A histidine on a helix of the target, a DUF2750 domain-containing protein, is the landmark of this site. Acidic and hydrophobic side chains surround it, and neighbouring strands contribute a methionine and an arginine.

Target sequence: MSSGSQIDKFYKEVIEKQVLWFGEFPDGTTLEFEVSDNKVSFPVWSSKSRILRLKKLAPELLSEIKPRGMVWSDFKEHMIPILHEKGRLVNLNLSGKGLTGFDLPLSSLVNNLEAQLSVS

The starting design is a 67-residue minibinder: MTEEERKLEAFRRRVRELKEEFRDEPGDPEGYTAFFAAVKQAAKEHGVEFNPARAGVFYRLDDKYAQ

Modelled complex:
């Protein structure tokens, strides 16, 4: 499945359920990926099961993470400011054994979700 | 230590206790909501204004596990 199709599914599912999921390690830090010199991408998923499937595909990296769900209003209020301050990119519904995907500006996530939620 | 500083320290100690109490919850969004409700109640009980940054309750975005 292409990265564009996974991005479309991310927005569709989040608009419906209004929950975002990310990876949390036992010490309370979050799963993030360095994608280039000093650029870090924060992976976010539209469902718990997407994380659970990925843990099975890439256990060497992901065996210790636990899915953490937040309703969008909490994510927007609590996570977005931190991600912005740290200059994070995001990737949406990262999938596959190679953990490859398309990294986007944080503003793309916020603007697209806010625009689509205001129409619904 | 001022009275305001004492209240804040007691509140922060309570937040650390709450983090331990919620350590093994399943990660559902309701669990996060319940945790923050408990933090808000602790702020009220200790006479501190609720501010998530002041409470140190945010998930840390430290890059320990970057790929």
């Amino acid at each position: 499945m292409s990265s564009g199709s996974q991005i479309d599914k991310f927005y569709k599912e989040v608009i419906e359920k209004q929950v975002l999921w990310f990876g949390e390690f036992p010490d309370g830090t979050t799963l993030e990926f360095e994608v280039s010199d000093n650029k870090v991408s924060f992976p976010v998923w539209s469902s718990k099961s997407r994380i659970l499937r990925l843990k099975k595909l890439a256990p060497e990296l992901l065996s210790e993470i636990k899915p953490r769900g937040m309703v969008w209003s909490d994510f927007k209020e609590h996570m977005i400011p931190i991600l912005h301050e740290k200059g994070r990119l995001v990737n949406l519904n990262l999938s596959g054994k190679g953990l490859t995907g398309f990294d986007l500006p944080l503003s793309s996530l916020v603007n697209n979700l806010e625009a689509q939620l205001s129409v619904s | 230590m001022t009275e305001e500083e004492r209240k804040l320290e007691a509140f922060r100690r309570r937040v650390r206790e709450l983090k331990e109490e919620f350590r093994d919850e399943p990660g559902d969004p309701e669990g996060y909501t319940a945790f923050f409700a408990a933090v808000k109640q602790a702020a009220k009980e200790h006479g501190v204004e609720f501010n998530p940054a002041r409470a140190g309750v945010f998930y840390r975005l430290d890059d320990k596990y970057a790929q």

At the start, binder helix 2 sets Pro29 against the target's strands, Tyr32 against target Arg68, Met70, Asp74 and His78, and Phe36 against the same histidine. The binder's C-terminal loop extends the interface. All structures and binding outcomes here are predicted by computation, and none has been measured.

## Variant 1: P29L/Y65L

The double mutation P29L/Y65L ranks far worse than the starting design. Binder Pro29 originally rests on target Val19, Trp21, Gly69 and Met70, while Tyr65, near the binder's C terminus, lies against target Phe25. With both replaced by leucine, the binder cannot be placed reliably. Either lost ring could matter, and this pair does not separate them.

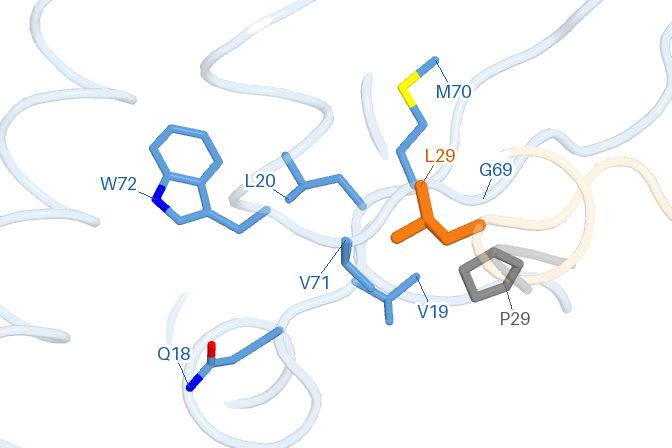
P29L laid onto the earlier pose, with the old side chain gray, the new one orange and target residues, including Val19, Gly69 and Met70, blue. Dashes in these pictures mark polar contacts in a single prediction; only those that persist from model to model count as bonds in the text.

## Variant 2: Y32W

With Y32W, predicted affinity decreases sharply, so the starting design stays. The binder's tyrosine packs against target Arg68, Met70, Asp74 and His78 and hydrogen-bonds to the histidine. Tryptophan gives no dependable bound model. It is larger and lacks the hydroxyl, and it may fit poorly in this arrangement of the interface.

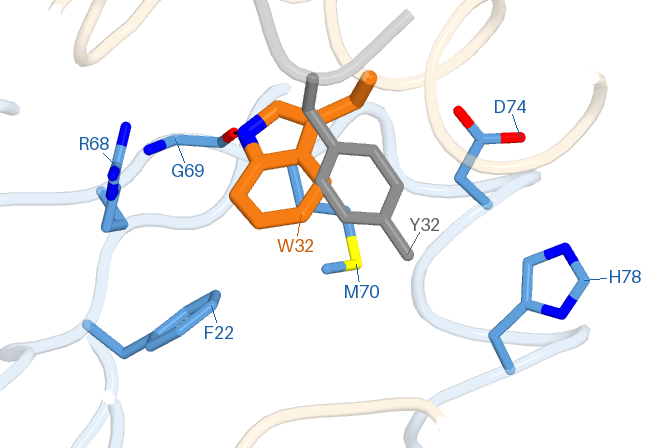
Y32W with target Phe22, Arg68, Met70, Asp74 and His78.

## Variant 3: F50Y/Y59N

F50Y/Y59N ranks better and becomes the best design so far. In the binder's loop, Phe50 has no consistent partner, whereas Tyr50 packs against target His78 and hydrogen-bonds to it, as its added hydroxyl allows. Binder position 59 gives up hydrogen bonds to target Glu24 and Arg68 and packing on Glu24 and Met70; the shorter asparagine bonds to the backbone of target Asp27.

Binder Lys40, Pro52 and Ala53 also gain packing against target His78, Pro81 and Glu85, respectively. Broader contact with the target's helical side may explain the gain, but neither mutation can be credited alone.

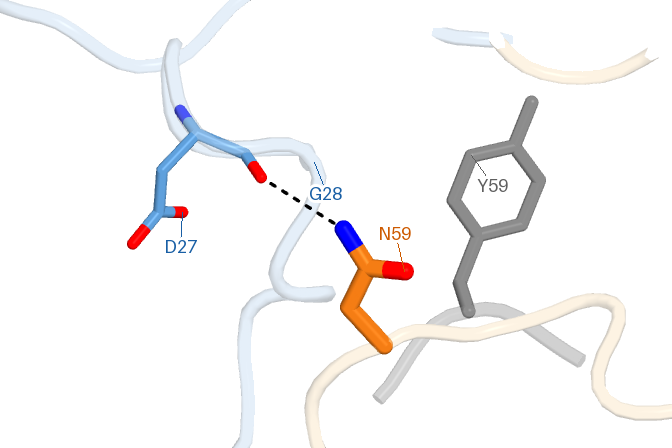
Y59N near target Asp27 and Gly28, with the old binder laid onto the new pose.

## Variant 4: P52D

P52D ranks far below the best design so far. Pro52 in the binder's loop sits against target His78 and Pro81, but aspartate holds no lasting contact. The pose shifts, and despite new contacts with target Arg68 and Pro81, binder Ala53, Asn59 and Leu61 lose theirs with target Glu85, Asp27 and Ile82. Proline probably supplies both a nonpolar surface and a restraint on the loop.

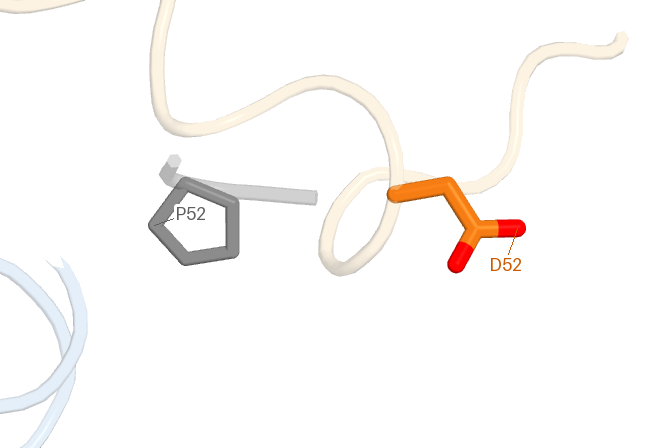
P52D with the old binder laid onto the new pose and no target residue close enough to draw.

## Variant 5: P29L

On its own, P29L greatly decreases predicted affinity. Binder Pro29, at the start of helix 2, nestles against target Val19 and Gly69, and the leucine variant has no trustworthy placement. Hydrophobic character thus seems insufficient here: the compact ring, or the way it fixes the backbone, is likely what counts.

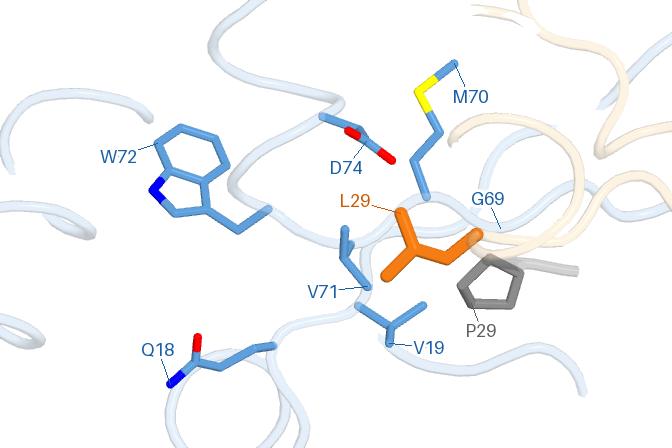
P29L on the earlier pose, beside target Val19, Gly69, Met70 and Val71.

## Variant 6: K40A/P52R

The pair K40A/P52R ranks far worse. Lys40 on binder helix 2 forms a salt bridge with target Glu77 and leans on His78, while binder Pro52 covers target His78 and Pro81. Neither replacement keeps a steady contact, and the binder's Ala53 and Asn59 contacts with target Glu85 and Asp27 go too, although others appear. The result fits a need for proline at 52, but the lysine's share is unresolved.

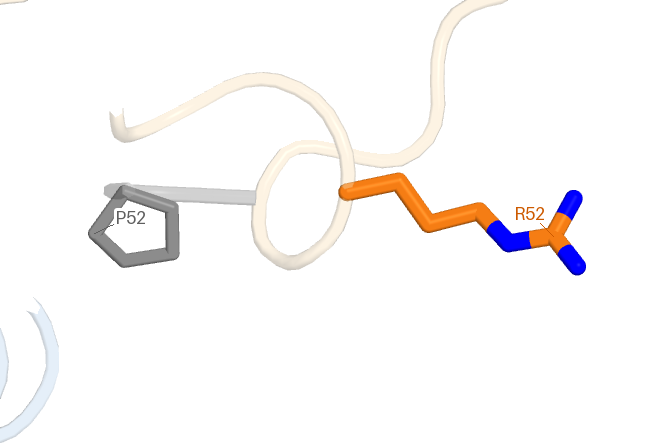
P52R with the old binder laid onto the new pose and no target residue within drawing range.

## Variant 7: F36T

Predicted affinity decreases steeply with F36T. From the middle of binder helix 2, Phe36 spans target Met70, Asp74 and His78; with threonine there, the modelled complex is unreliable. A short, branched side chain probably cannot cover the same surface, and threonine is also less favorable in a helix.

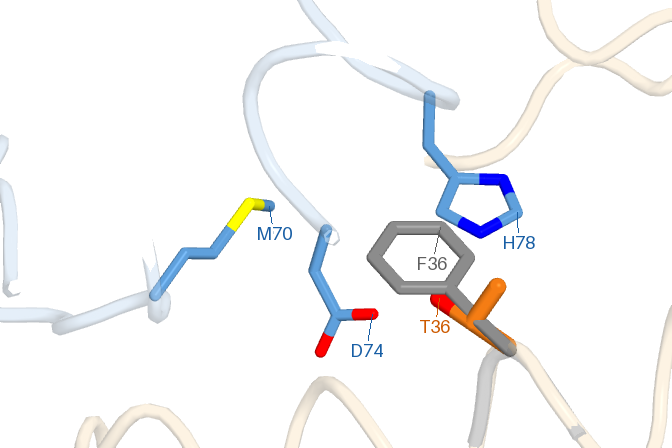
F36T on the earlier pose, facing target Met70, Asp74 and His78.

## Variant 8: F36S

F36S ranks far lower than the best design so far. Serine removes the binder's ring from target Met70, Asp74 and His78, and again no convincing pose emerges. Because serine is unbranched, lost aromatic packing is a simpler explanation for both results than threonine's shape.

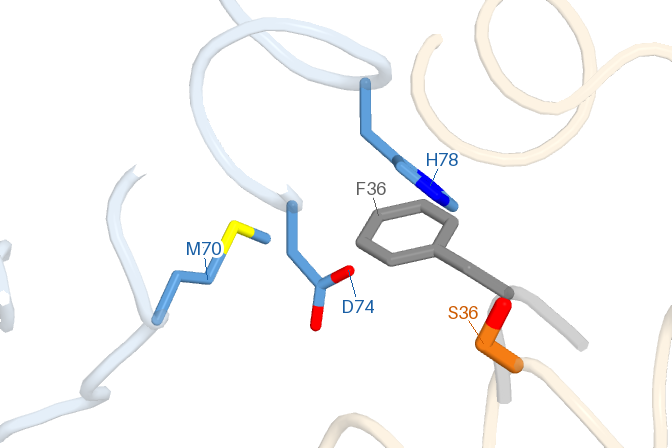
F36S with target Met70, Asp74 and His78.

## Variant 9: F36Y/R54Y

Combining F36Y and R54Y gives a variant that ranks far worse. One mutation adds a hydroxyl to the binder ring lying on target Met70, Asp74 and His78. The other removes the positive charge that pairs binder loop residue Arg54 with target Glu85. The resulting pose is too uncertain to show which does more harm.

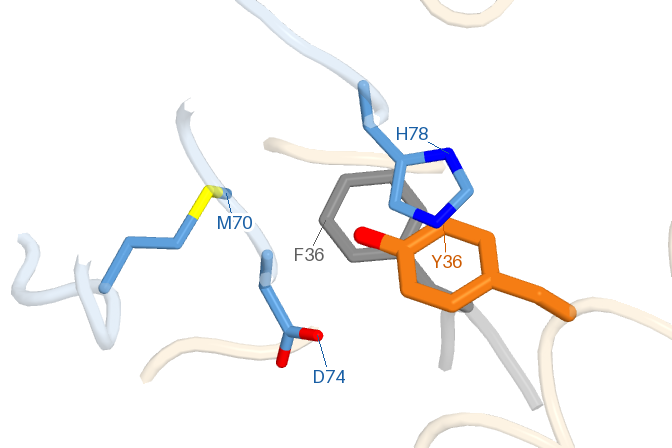
F36Y beside target Met70, Asp74 and His78.

## Variant 10: P26L

P26L increases predicted affinity and is carried forward with F50Y/Y59N. At the end of binder helix 1, Pro26 only grazes target Arg68, whereas Leu26 hydrogen-bonds to it through the backbone. Since the new contact uses the main chain, the benefit may come from releasing proline's constraint more than from leucine's side chain.

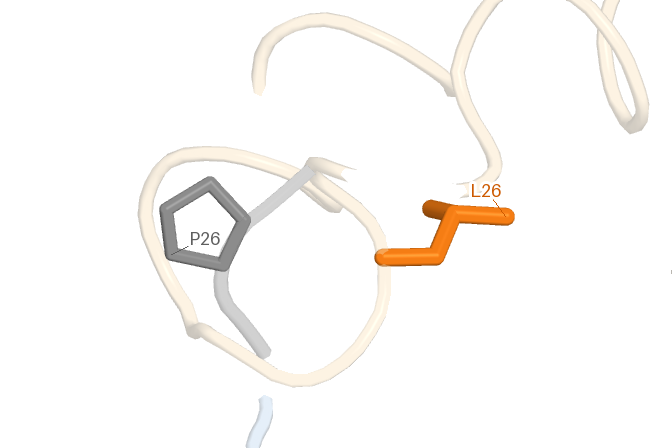
P26L with the old binder laid onto the new pose and no target residue near enough to show.

## Variant 11: T33D

Against the updated design, T33D ranks far lower. Thr33 on binder helix 2 hydrogen-bonds to target Asp74, and the aspartate variant cannot be positioned with confidence. Replacing a hydroxyl donor with a carboxylate would remove that bond and bring two negative charges together, a plausible reason for the drop.

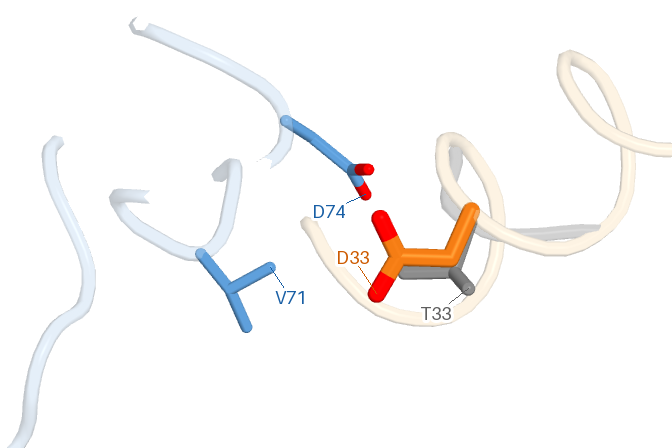
T33D on the earlier pose, near target Val71 and Asp74.

## Variant 12: F36Y

F36Y alone ranks far worse than the best design so far. The binder's tyrosine still meets target Asp74 and His78 but loses phenylalanine's contact with Met70. Binder Tyr32, Lys40 and Phe58 also lose packing against target Arg68, His78 and Met70, respectively. The site appears to need a nonpolar ring, with little tolerance for even an added hydroxyl.

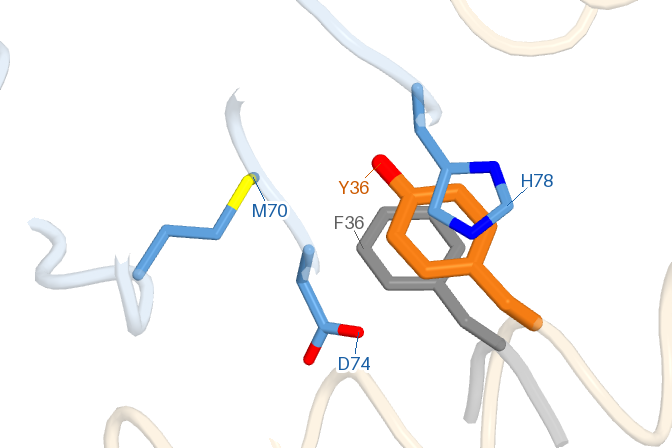
F36Y among target Met70, Asp74 and His78.

## Variant 13: T33I

T33I brings a large decrease in predicted affinity. Isoleucine keeps the branching of binder Thr33 but cannot hydrogen-bond to target Asp74, and no reliable complex is predicted. With both a charged and a nonpolar replacement faring badly, the small hydroxyl-bearing side chain looks like the important feature.

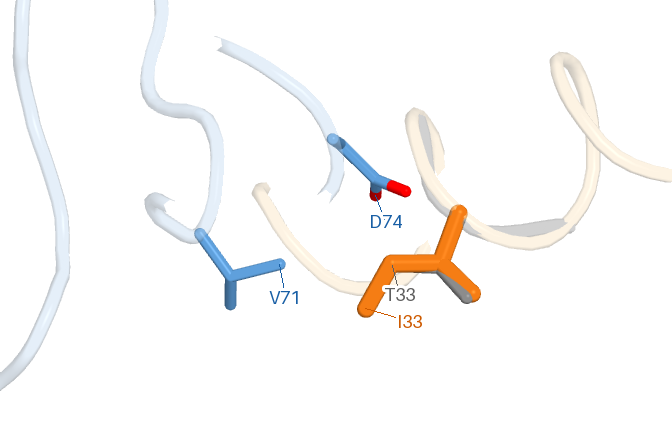
T33I on the earlier pose, with target Val71 and Asp74.

## Variant 14: P29S

With P29S, the design ranks far lower. Binder Pro29 fits against target Val19, Gly69 and Met70, while serine leaves the binding mode unresolved. A small polar residue does not rescue what the larger leucine loses, suggesting that proline's own shape and rigidity suit this position.

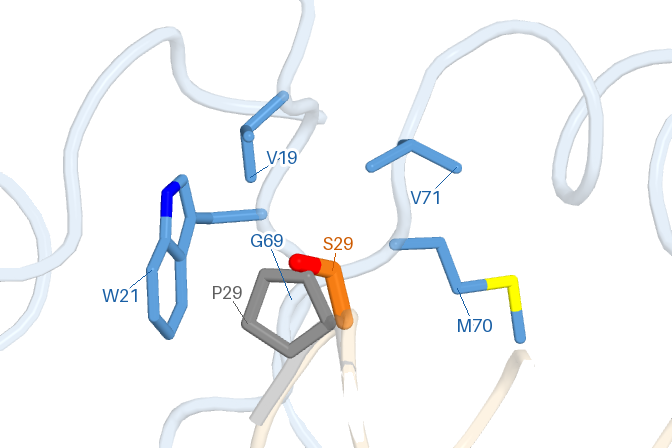
P29S on the earlier pose, beside target Val19, Trp21, Gly69 and Met70.

## Variant 15: Y32L

Y32L ranks far worse. Binder Tyr32 lies against target Arg68 and Met70, but leucine only brushes Gly69, Met70 and Asp74. Binder Pro29 also loses target Met70, and a new salt bridge from binder Asp62 to target Lys86 does not compensate. A flat aromatic face probably suits the long arginine and methionine side chains better.

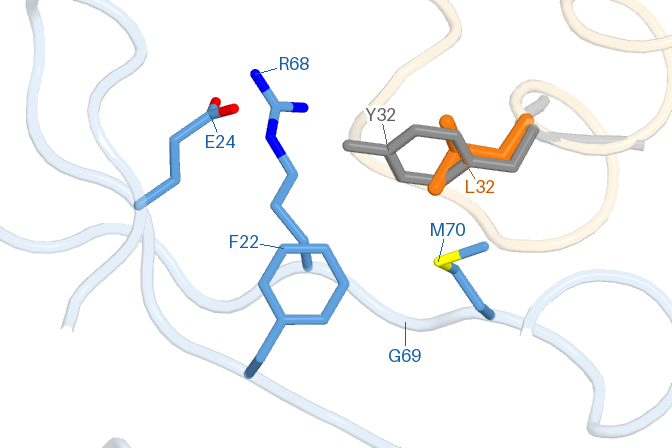
Y32L with target Phe22, Glu24, Arg68, Gly69 and Met70.

## Variant 16: Y32W

Y32W ranks far higher and becomes the best design so far. Like tyrosine, binder Trp32 packs against target Arg68 and Met70, perhaps more fully with its broader ring. Elsewhere, binder Lys19 gains a salt bridge to target Glu24, binder Phe58 packs against that glutamate, and binder Asn59 adds a backbone-to-backbone hydrogen bond with target Gly28. Binder Pro29 and Phe58 lose contact with target Met70.

The same mutation ranks far worse in the starting design, where Tyr32 hydrogen-bonds to target His78. Here binder Tyr50 makes such a bond, which may free position 32 for a larger ring, although Y59N and P26L could also contribute.

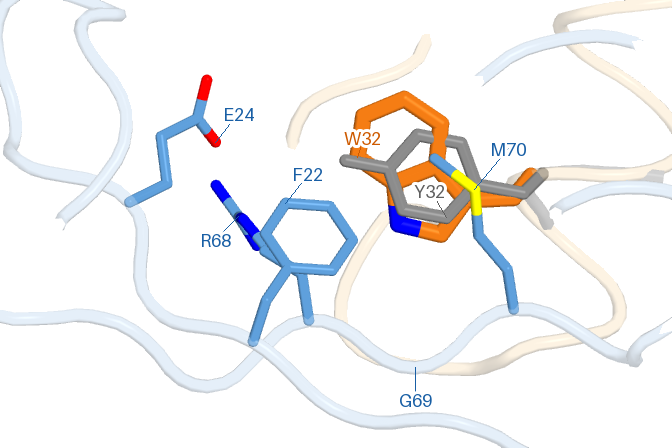
Y32W beside target Phe22, Glu24, Arg68, Gly69 and Met70.

## Variant 17: G27A

G27A leaves predicted affinity essentially unchanged and is not kept. In the loop between the binder's helices, glycine and alanine both make only glancing contact with target Arg68. Binder Pro29 and Trp32 gain contacts along target Gly69 to Val71, while binder Trp32, Lys40 and Asn59 lose some packing. These shifts may simply offset one another.

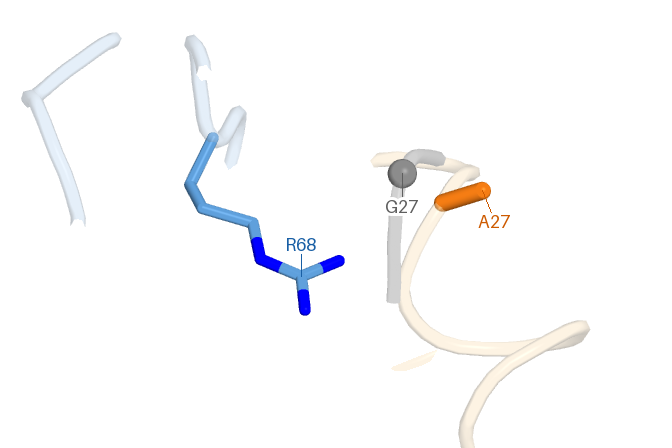
G27A next to target Arg68.

## The resulting design

Variant 16 is the overall best, carrying P26L/Y32W/F50Y/Y59N: MTEEERKLEAFRRRVRELKEEFRDELGDPEGWTAFFAAVKQAAKEHGVEYNPARAGVFNRLDDKYAQ

It ranks far better than the start, and its interface is predicted with confidence.

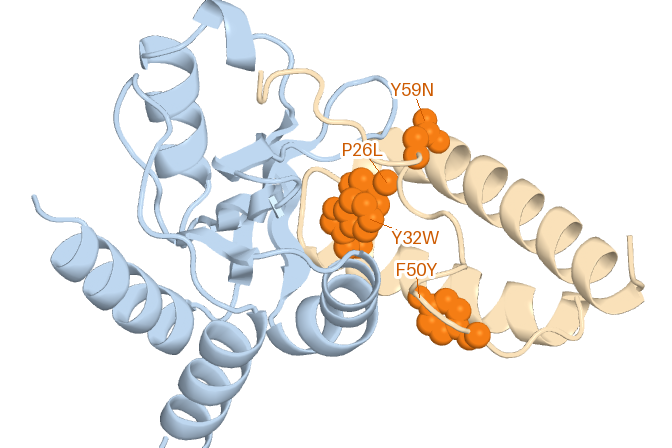
The whole final complex, with the target pale blue, the binder pale orange and side chains that differ from the start as orange spheres.

## What the target wants

The predictions favor a closely fitted face on binder helix 2. Position 29 needs proline against target Val19, Trp21 and Gly69, and position 33 a threonine that hydrogen-bonds to target Asp74. Position 36 needs phenylalanine across target Met70, Asp74 and His78. Position 32 needs an aromatic ring on target Arg68 and Met70, with tryptophan preferred only in the design carrying the other retained mutations.

Around target His78, the favored design places Tyr50, Pro52 and Lys40, the lysine also pairing with target Glu77. Binder Phe58 packs into a patch that includes target Phe22, Met79 and Ile82. Polar links run from binder Lys19 to target Glu24, from the Leu26 backbone to target Arg68, and from Asn59 to target Asp27 and Gly28. Of these supporting positions, only 26 and 52 are tested singly.

The predictions argue against leucine or serine at binder position 29, leucine at 32, and an acidic or purely hydrophobic side chain at 33. They also disfavor shrinking Phe36 or adding a hydroxyl to it, and trading Pro52 for a charged residue.